# Mutations in a helical minibinder against the nucleoside triphosphatase YtkD

The binder covered a surface of the Bacillaceae nucleoside triphosphatase YtkD where a helix and neighboring loops present nonpolar side chains among many acidic ones. All structures and binding effects described here were predicted by computation, and none was measured in the laboratory.

Target sequence: MEQFIDENGKQVEMSFDKGRFQQESYHLLVICRHEGKWLLTRHKKRGLEFPGGKREPGETLEEAAIRETFEETGGVIMDPVFIGEYKVHDHTPFVKTIFFAETEELIQKEDYLETDGSVLWSGDFSEVHDDPSFSFIMKDLVVELAMNRLTHLGLMT

Starting binder: LEPEYAELRRLIREFKATRAKIREAGDSPEAAALRAELARLKAMIAQQIEIILEKLEEMAQRANQ

Structure prediction before any mutation:
Amino acid sequence: MEQFIDENGKQVEMSFDKGRFQQESYHLLVICRHEGKWLLTRHKKRGLEFPGGKREPGETLEEAAIRETFEETGGVIMDPVFIGEYKVHDHTPFVKTIFFAETEELIQKEDYLETDGSVLWSGDFSEVHDDPSFSFIMKDLVVELAMNRLTHLGLMT
Amino acid sequence: LEPEYAELRRLIREFKATRAKIREAGDSPEAAALRAELARLKAMIAQQIEIILEKLEEMAQRANQ
Repeated sequence: MEQFIDENGKQVEMSFDKGRFQQESYHLLVICRHEGKWLLTRHKKRGLEFPGGKREPGETLEEAAIRETFEETGGVIMDPVFIGEYKVHDHTPFVKTIFFAETEELIQKEDYLETDGSVLWSGDFSEVHDDPSFSFIMKDLVVELAMNRLTHLGLMT
Repeated sequence: LEPEYAELRRLIREFKATRAKIREAGDSPEAAALRAELARLKAMIAQQIEIILEKLEEMAQRANQ
């Protein structure tokens, strides 16, 4: 269990175990990789970030991860790997799930809706915090903790 | 949504299998037919996600009635 303050001043708790927070997760983030590079989307307002979004009624979180990754990047994933959950203590607290996935393919789309399409990035995550092109989501400690977890799980190769 | 996502997963599995066959076939004439099939599977994957989005919209409309 990790605790910290996010870029919006909200308390965050992060767990690498499912169901720790006794609150159902309806939000997801996909740490997505394509052919050795990180697959990001360029959100029109927030900037560069991993794909993600909200589960719709009738979907599992894994299903929503598949759909959101494709919608925002054109990336096709199949079996996203659970990395962790985190709870944001906003006035309405919410739980967000982090997945890791390798793409099966990257398909170019005509429209990415709220984003300007995919960006393949091979930079060092230590550089993100001071780079204004990255969204505040990428600057929270959750991404760093998730990357450390990926290394622990043997997924950072 | 279970049948719709099951079909999406089926298409992705077929795509993976076809891609593996292409890697094994190299530049042979067999690879040309397999590349055509891979292109069809890419289109079908994109189309299946559109079907899922249409179903989600339909479910949201019924919830509002």

Each round mutated the incumbent, the best binder so far, and was compared with it. Mutated positions belong to the two-helix binder, and the residues they contacted belong to the target.

## Round 1

In helix 1, I to V at position 12 shortened a residue lying against target V76, M78 and E104, and F to I at position 15 removed a ring beside E105. The calculation disfavored the pair. Binder V12 no longer reached V76 and I15 only grazed E105, suggesting that the smaller side chains filled the interface less well.

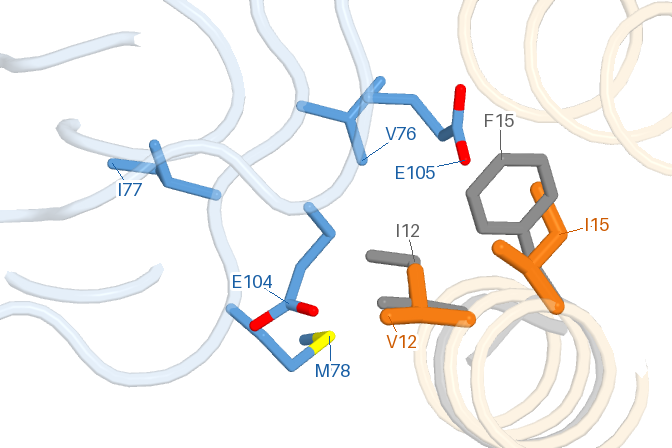
I to V at position 12 and F to I at position 15 near target V76, M78 and E105, with old side chains gray, new ones orange and target residues blue. Dashes in these pictures mark polar contacts in a single prediction; some don't hold up in repeat predictions, and the text doesn't count them.

## Round 2

K to E at position 16 and R to A at position 19 replaced two residues salt-bridged to target E104. The predicted effect was strongly negative. The binder could not be placed reliably, plausibly because both bridges were gone and an acid now faced an acidic loop.

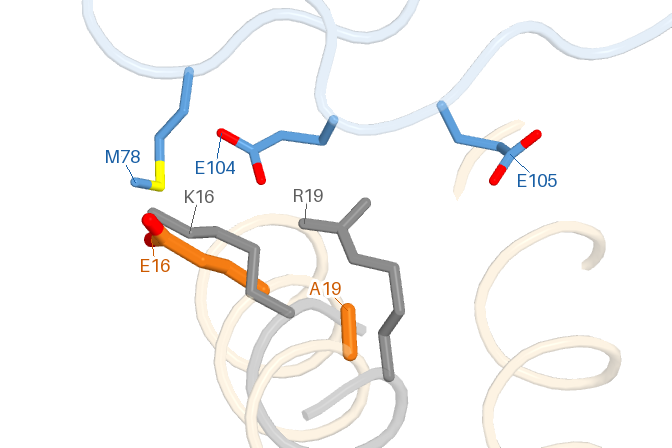
K to E at position 16 and R to A at position 19 near target E104.

## Round 3

The mutations were R to N at position 9, F to H at 15, A to W at 46 and L to Y at 56. The old residues had, respectively, brushed E63, I66 and M78, touched E105, touched F70, and rested against E56, E59 and R67. This set was strongly disfavored. The binder shifted, with W46 reaching I107 and N9 hydrogen-bonding to E63, while Y56 lost E59. The added bulk may have displaced helix 2.

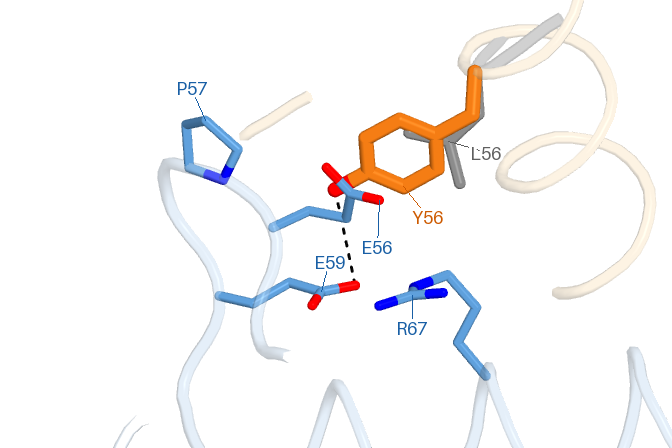
L to Y at position 56 near target E56, E59 and R67, with the old binder overlaid on the new pose.

## Round 4

Y to N at position 5 and R to N at 19 replaced hydrogen-bond partners of target E59 and E104. They came with R to H at 9, loosely near E63, and L to D at 56, beside E56 and E59. The calculation strongly disfavored the variant. No dependable pose emerged; lost polar contacts and another carboxylate among glutamates were possible causes.

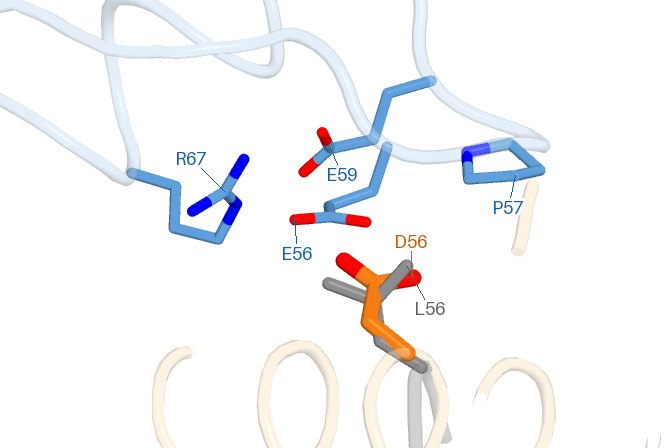
L to D at position 56 near target E56, E59 and R67, with the variant overlaid on the earlier pose.

## Round 5

This round combined R to L at position 13, R to Y at 19, I to Y at 45 and A to L at 46, which had contacted M78, E104, V76 and F70, respectively. The predicted effect was large and negative. In a shifted pose, binder Y45 reached I66 and M78 and hydrogen-bonded to the I77 backbone, but L13 and Y19 made no lasting contact. The gains apparently could not offset losses such as the salt bridge from position 19.

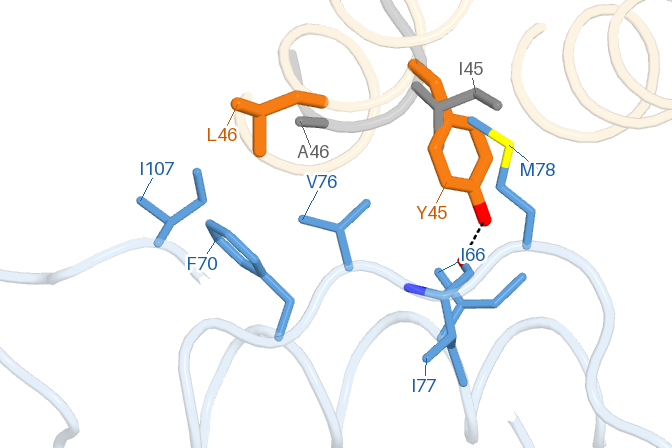
I to Y at position 45 and A to L at position 46 near target F70, V76 and M78, with the old binder overlaid on the new pose.

## Round 6

R to M at position 9 changed a residue loosely near E63, I66 and M78, and R to W at 13 changed one touching M78. The predicted effect was about neutral. Binder M9 settled against I66 and W13 still met M78, so neither arginine seemed essential in this pose.

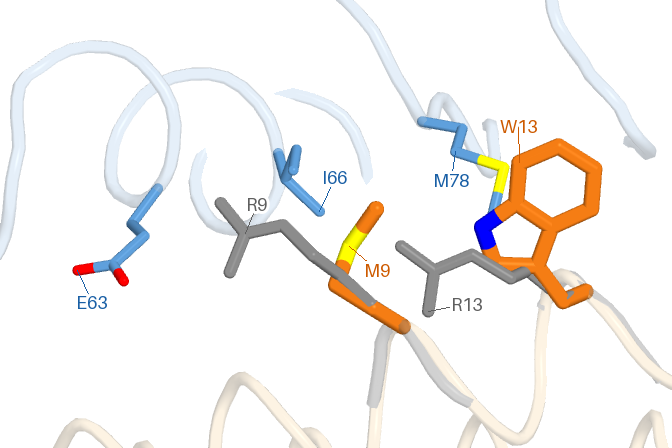
R to M at position 9 and R to W at position 13 near target I66 and M78.

## Round 7

Helix 1 received F to Y at position 15, beside E105, and R to K at 19, bonded to E104. Helix 2 received A to V at 46, against F70, and L to E at 53, against R67 and E71. The calculation favored this set, which became the incumbent. Binder Y15 added a hydrogen bond to E105, K19 kept the bond to the E104 backbone, and V46 met I107. These contacts may have outweighed the salt bridges lost at positions 19 and 42 and the like charges of binder E53 and target E71.

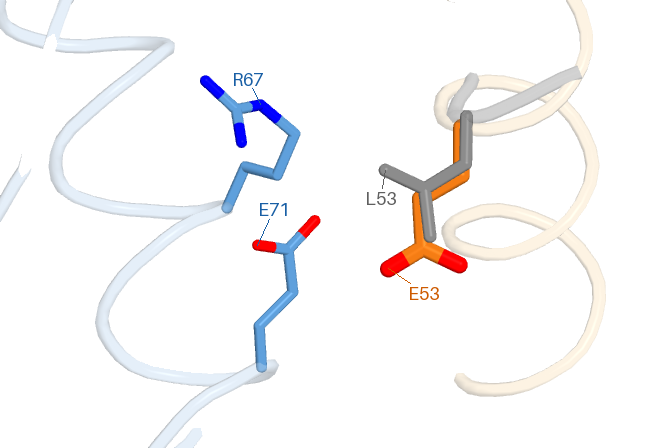
L to E at position 53 near target R67 and E71.

## Round 8

Y to F at position 5 removed the hydroxyl from a residue hydrogen-bonded to E59 and the E63 backbone, and K to R at 19 restored arginine beside E104. The predicted effect was strongly negative. Binder F5 touched only E63, although R19 regained its salt bridge. Losing E59 may have mattered in this pose, but the mutations were not tested separately.

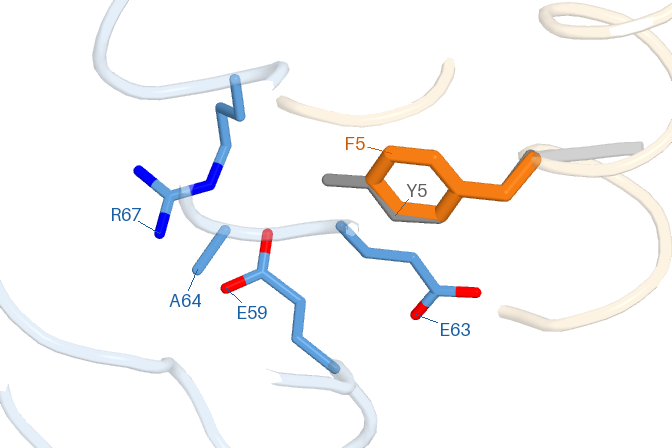
Y to F at position 5 near target E59 and E63.

## Round 9

I to T at position 45 altered a contact with V76, and E to R at 57 reversed a charge that had no stable partner. The pair was favored by the calculation and carried forward. The binder shifted: T45 and Y15 met M78, Y15 hydrogen-bonded to E104, and salt bridges joined binder K16 to D79 and binder E53 to K109. Since R57 only skimmed L113, the benefit may have come from this new seating.

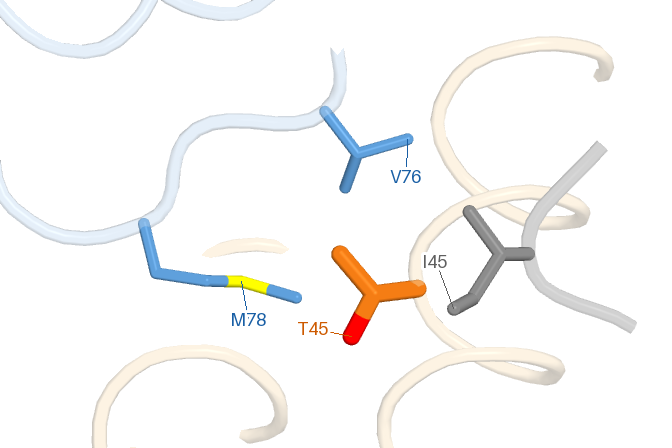
I to T at position 45 near target V76 and M78.

## Round 10

The mutations were Y to L at position 15, K to R at 16, K to V at 19 and E to V at 50. The old residues had, in order, hydrogen-bonded to E104, bridged to D79, bridged to E104 and touched F70. The calculation strongly disfavored them. Binder R16 kept its bridge and V50 its contact, but L15 and V19 touched only M78. Removing polar partners of E104 was a likely cost.

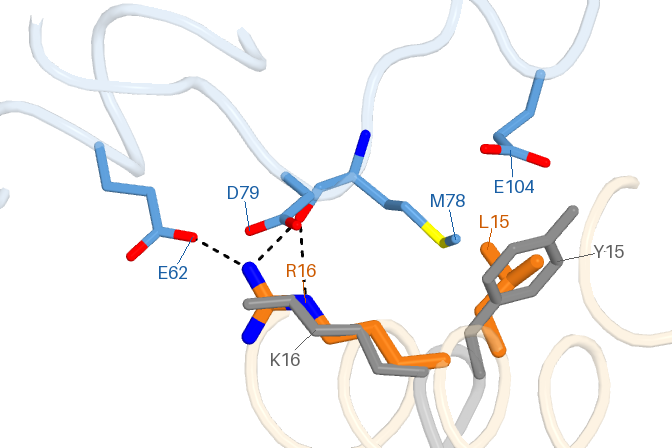
K to R at position 16 and Y to L at position 15 near target M78, D79 and E104.

## Round 11

Y to L at position 5, bonded to E59, accompanied three helix 2 mutations: E to D at 50, against F70; E to F at 53, bridged to K109; and R to M at 57, near L113. The predicted effect was strongly negative. The hydrogen bond and salt bridge disappeared, and the shorter D50 scarcely reached F70; any of these losses could have contributed.

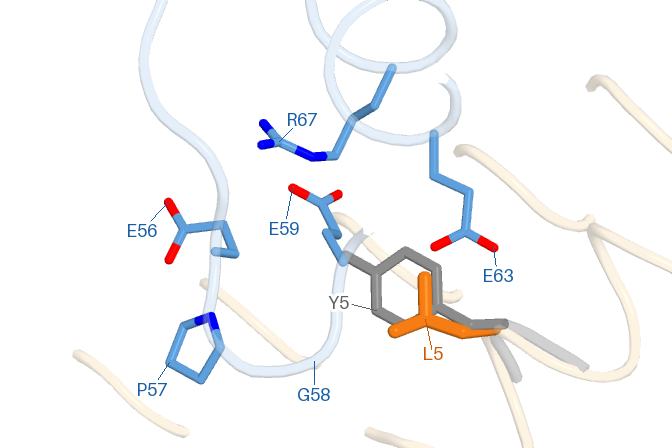
Y to L at position 5 near target G58, E59 and E63.

## Round 12

The mutations were I to T at position 12, against M78; K to V at 16, bridged to D79; K to F at 42, against M78 and E104 and bridged to E105; and M to Q at 59, which lacked a lasting contact. The predicted effect was positive, and this variant became the incumbent. Binder F42 spread across V76, M78, E104, E105 and I107, while T12 and V16 touched M78. Covering this nonpolar patch probably repaid the lost salt bridges.

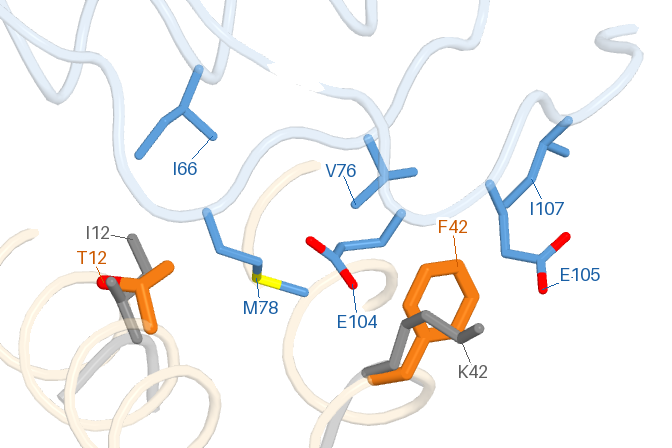
K to F at position 42 and I to T at position 12 near target V76, M78 and I107.

## Round 13

Y to M at position 15 replaced a hydrogen-bond partner of E104, and E to L at 50 changed a contact with F70. The pair was strongly disfavored. Both new residues kept the same neighbors, but the hydrogen bond vanished and binder F42 lost M78, hinting that the tyrosine helped organize this region.

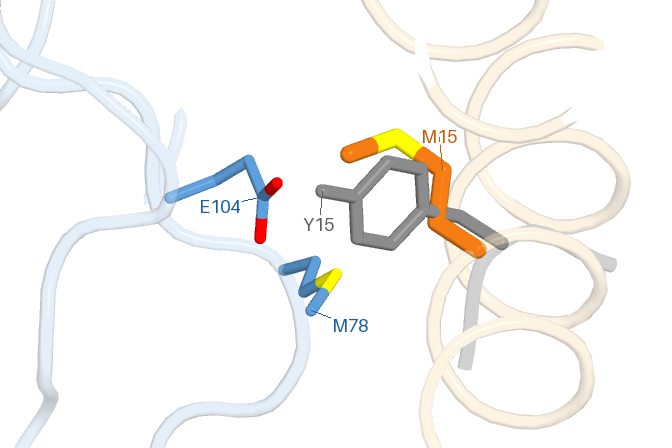
Y to M at position 15 near target M78 and E104.

## Round 14

This round made L to F at position 8, loosely near E63 and I66; V to K at 16, against M78 and D79; F to Q at 42, over the V76 patch; and E to R at 50, against F70. The predicted effect was large and negative. Binder K16 bridged to E62 and D79, but Q42 made only a hydrogen bond to E105. Polar gains seemed a poor substitute for the ring's coverage.

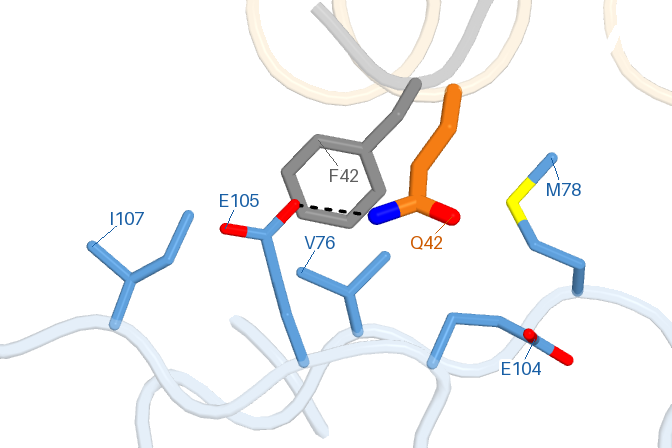
F to Q at position 42 near target V76, M78, E105 and I107.

## Round 15

Y to F at position 5, bonded to E59, was paired with R to K at 9, bridged to E63. The calculation showed essentially no change, and the incumbent stayed. Both polar bonds were lost, but binder F5 remained against G58 and E59, while L8 and T12 met I66. The contrast with round 8 suggested that the hydroxyl's value depended on context.

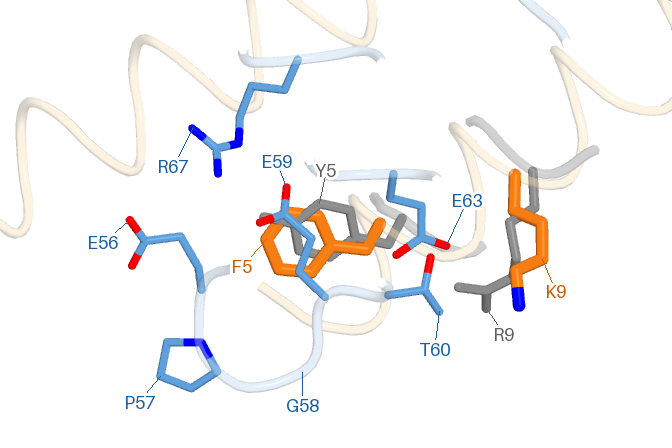
Y to F at position 5 and R to K at position 9 near target E59 and E63.

## Round 16

The mutations were L to F at position 8, near E63 and I66; Y to W at 15, bonded to E104; F to M at 42, over the V76 patch; and E to Q at 53, bridged to K109. The calculation disfavored the set. Binder F8 met E63 and I66 more fully, but M42 missed M78 and I107, and the hydrogen bond and salt bridge were lost, which together probably cost more.

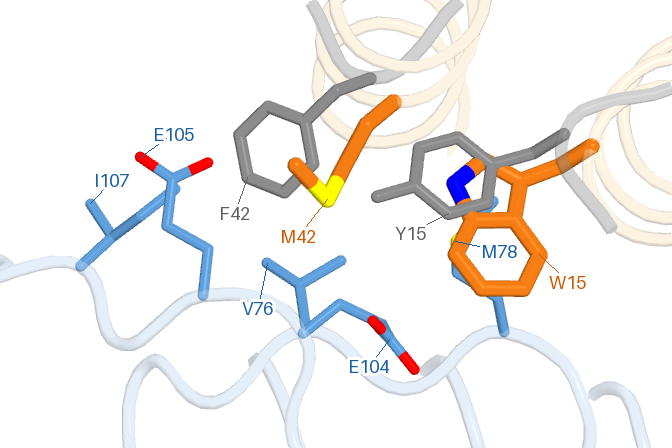
F to M at position 42 and Y to W at position 15 near target M78, E104 and I107.

## The final design and what the target favors

The best design came from round 12 and retained the mutations of rounds 7 and 9. Its interface was confidently modelled, and the calculation strongly favored it over the start.

Final binder: LEPEYAELRRLTREYVATKAKIREAGDSPEAAALRAELARLFAMTVQQIEIIEEKLREQAQRANQ

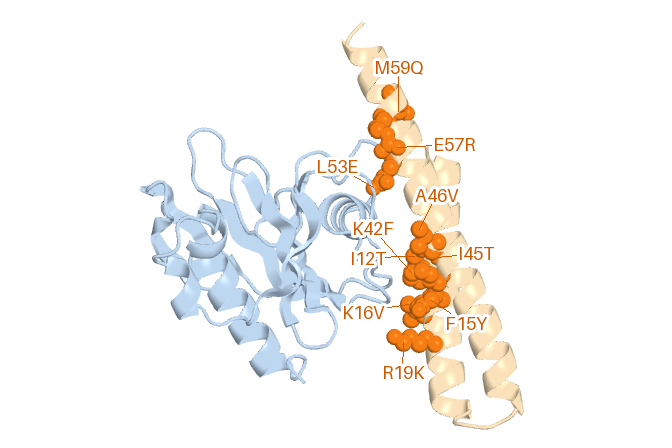
The final complex, with the target pale blue, the binder pale orange and side chains differing from the start as orange spheres.

Because mutations came in groups, individual preferences remained inferences. The predictions favored an aromatic ring at binder position 42 over target V76, M78 and I107, with compact residues at 12, 16, 45 and 46 around it. At the acidic edge, they favored tyrosine at 15 and a positive charge at 19, both engaging E104. Along helix 2, binder I49 covered I66 and F70, E50 lay against F70, E53 paired with K109, and L56 met E56 and R67. Position 5 suited an aromatic ring against G58 and E59, while position 9 tolerated several long side chains.

The predictions argued against adding acids beside the target's acidic loops, removing the charge at 19, replacing Y15, F42 or E50, and placing bulky residues at 45 or 46.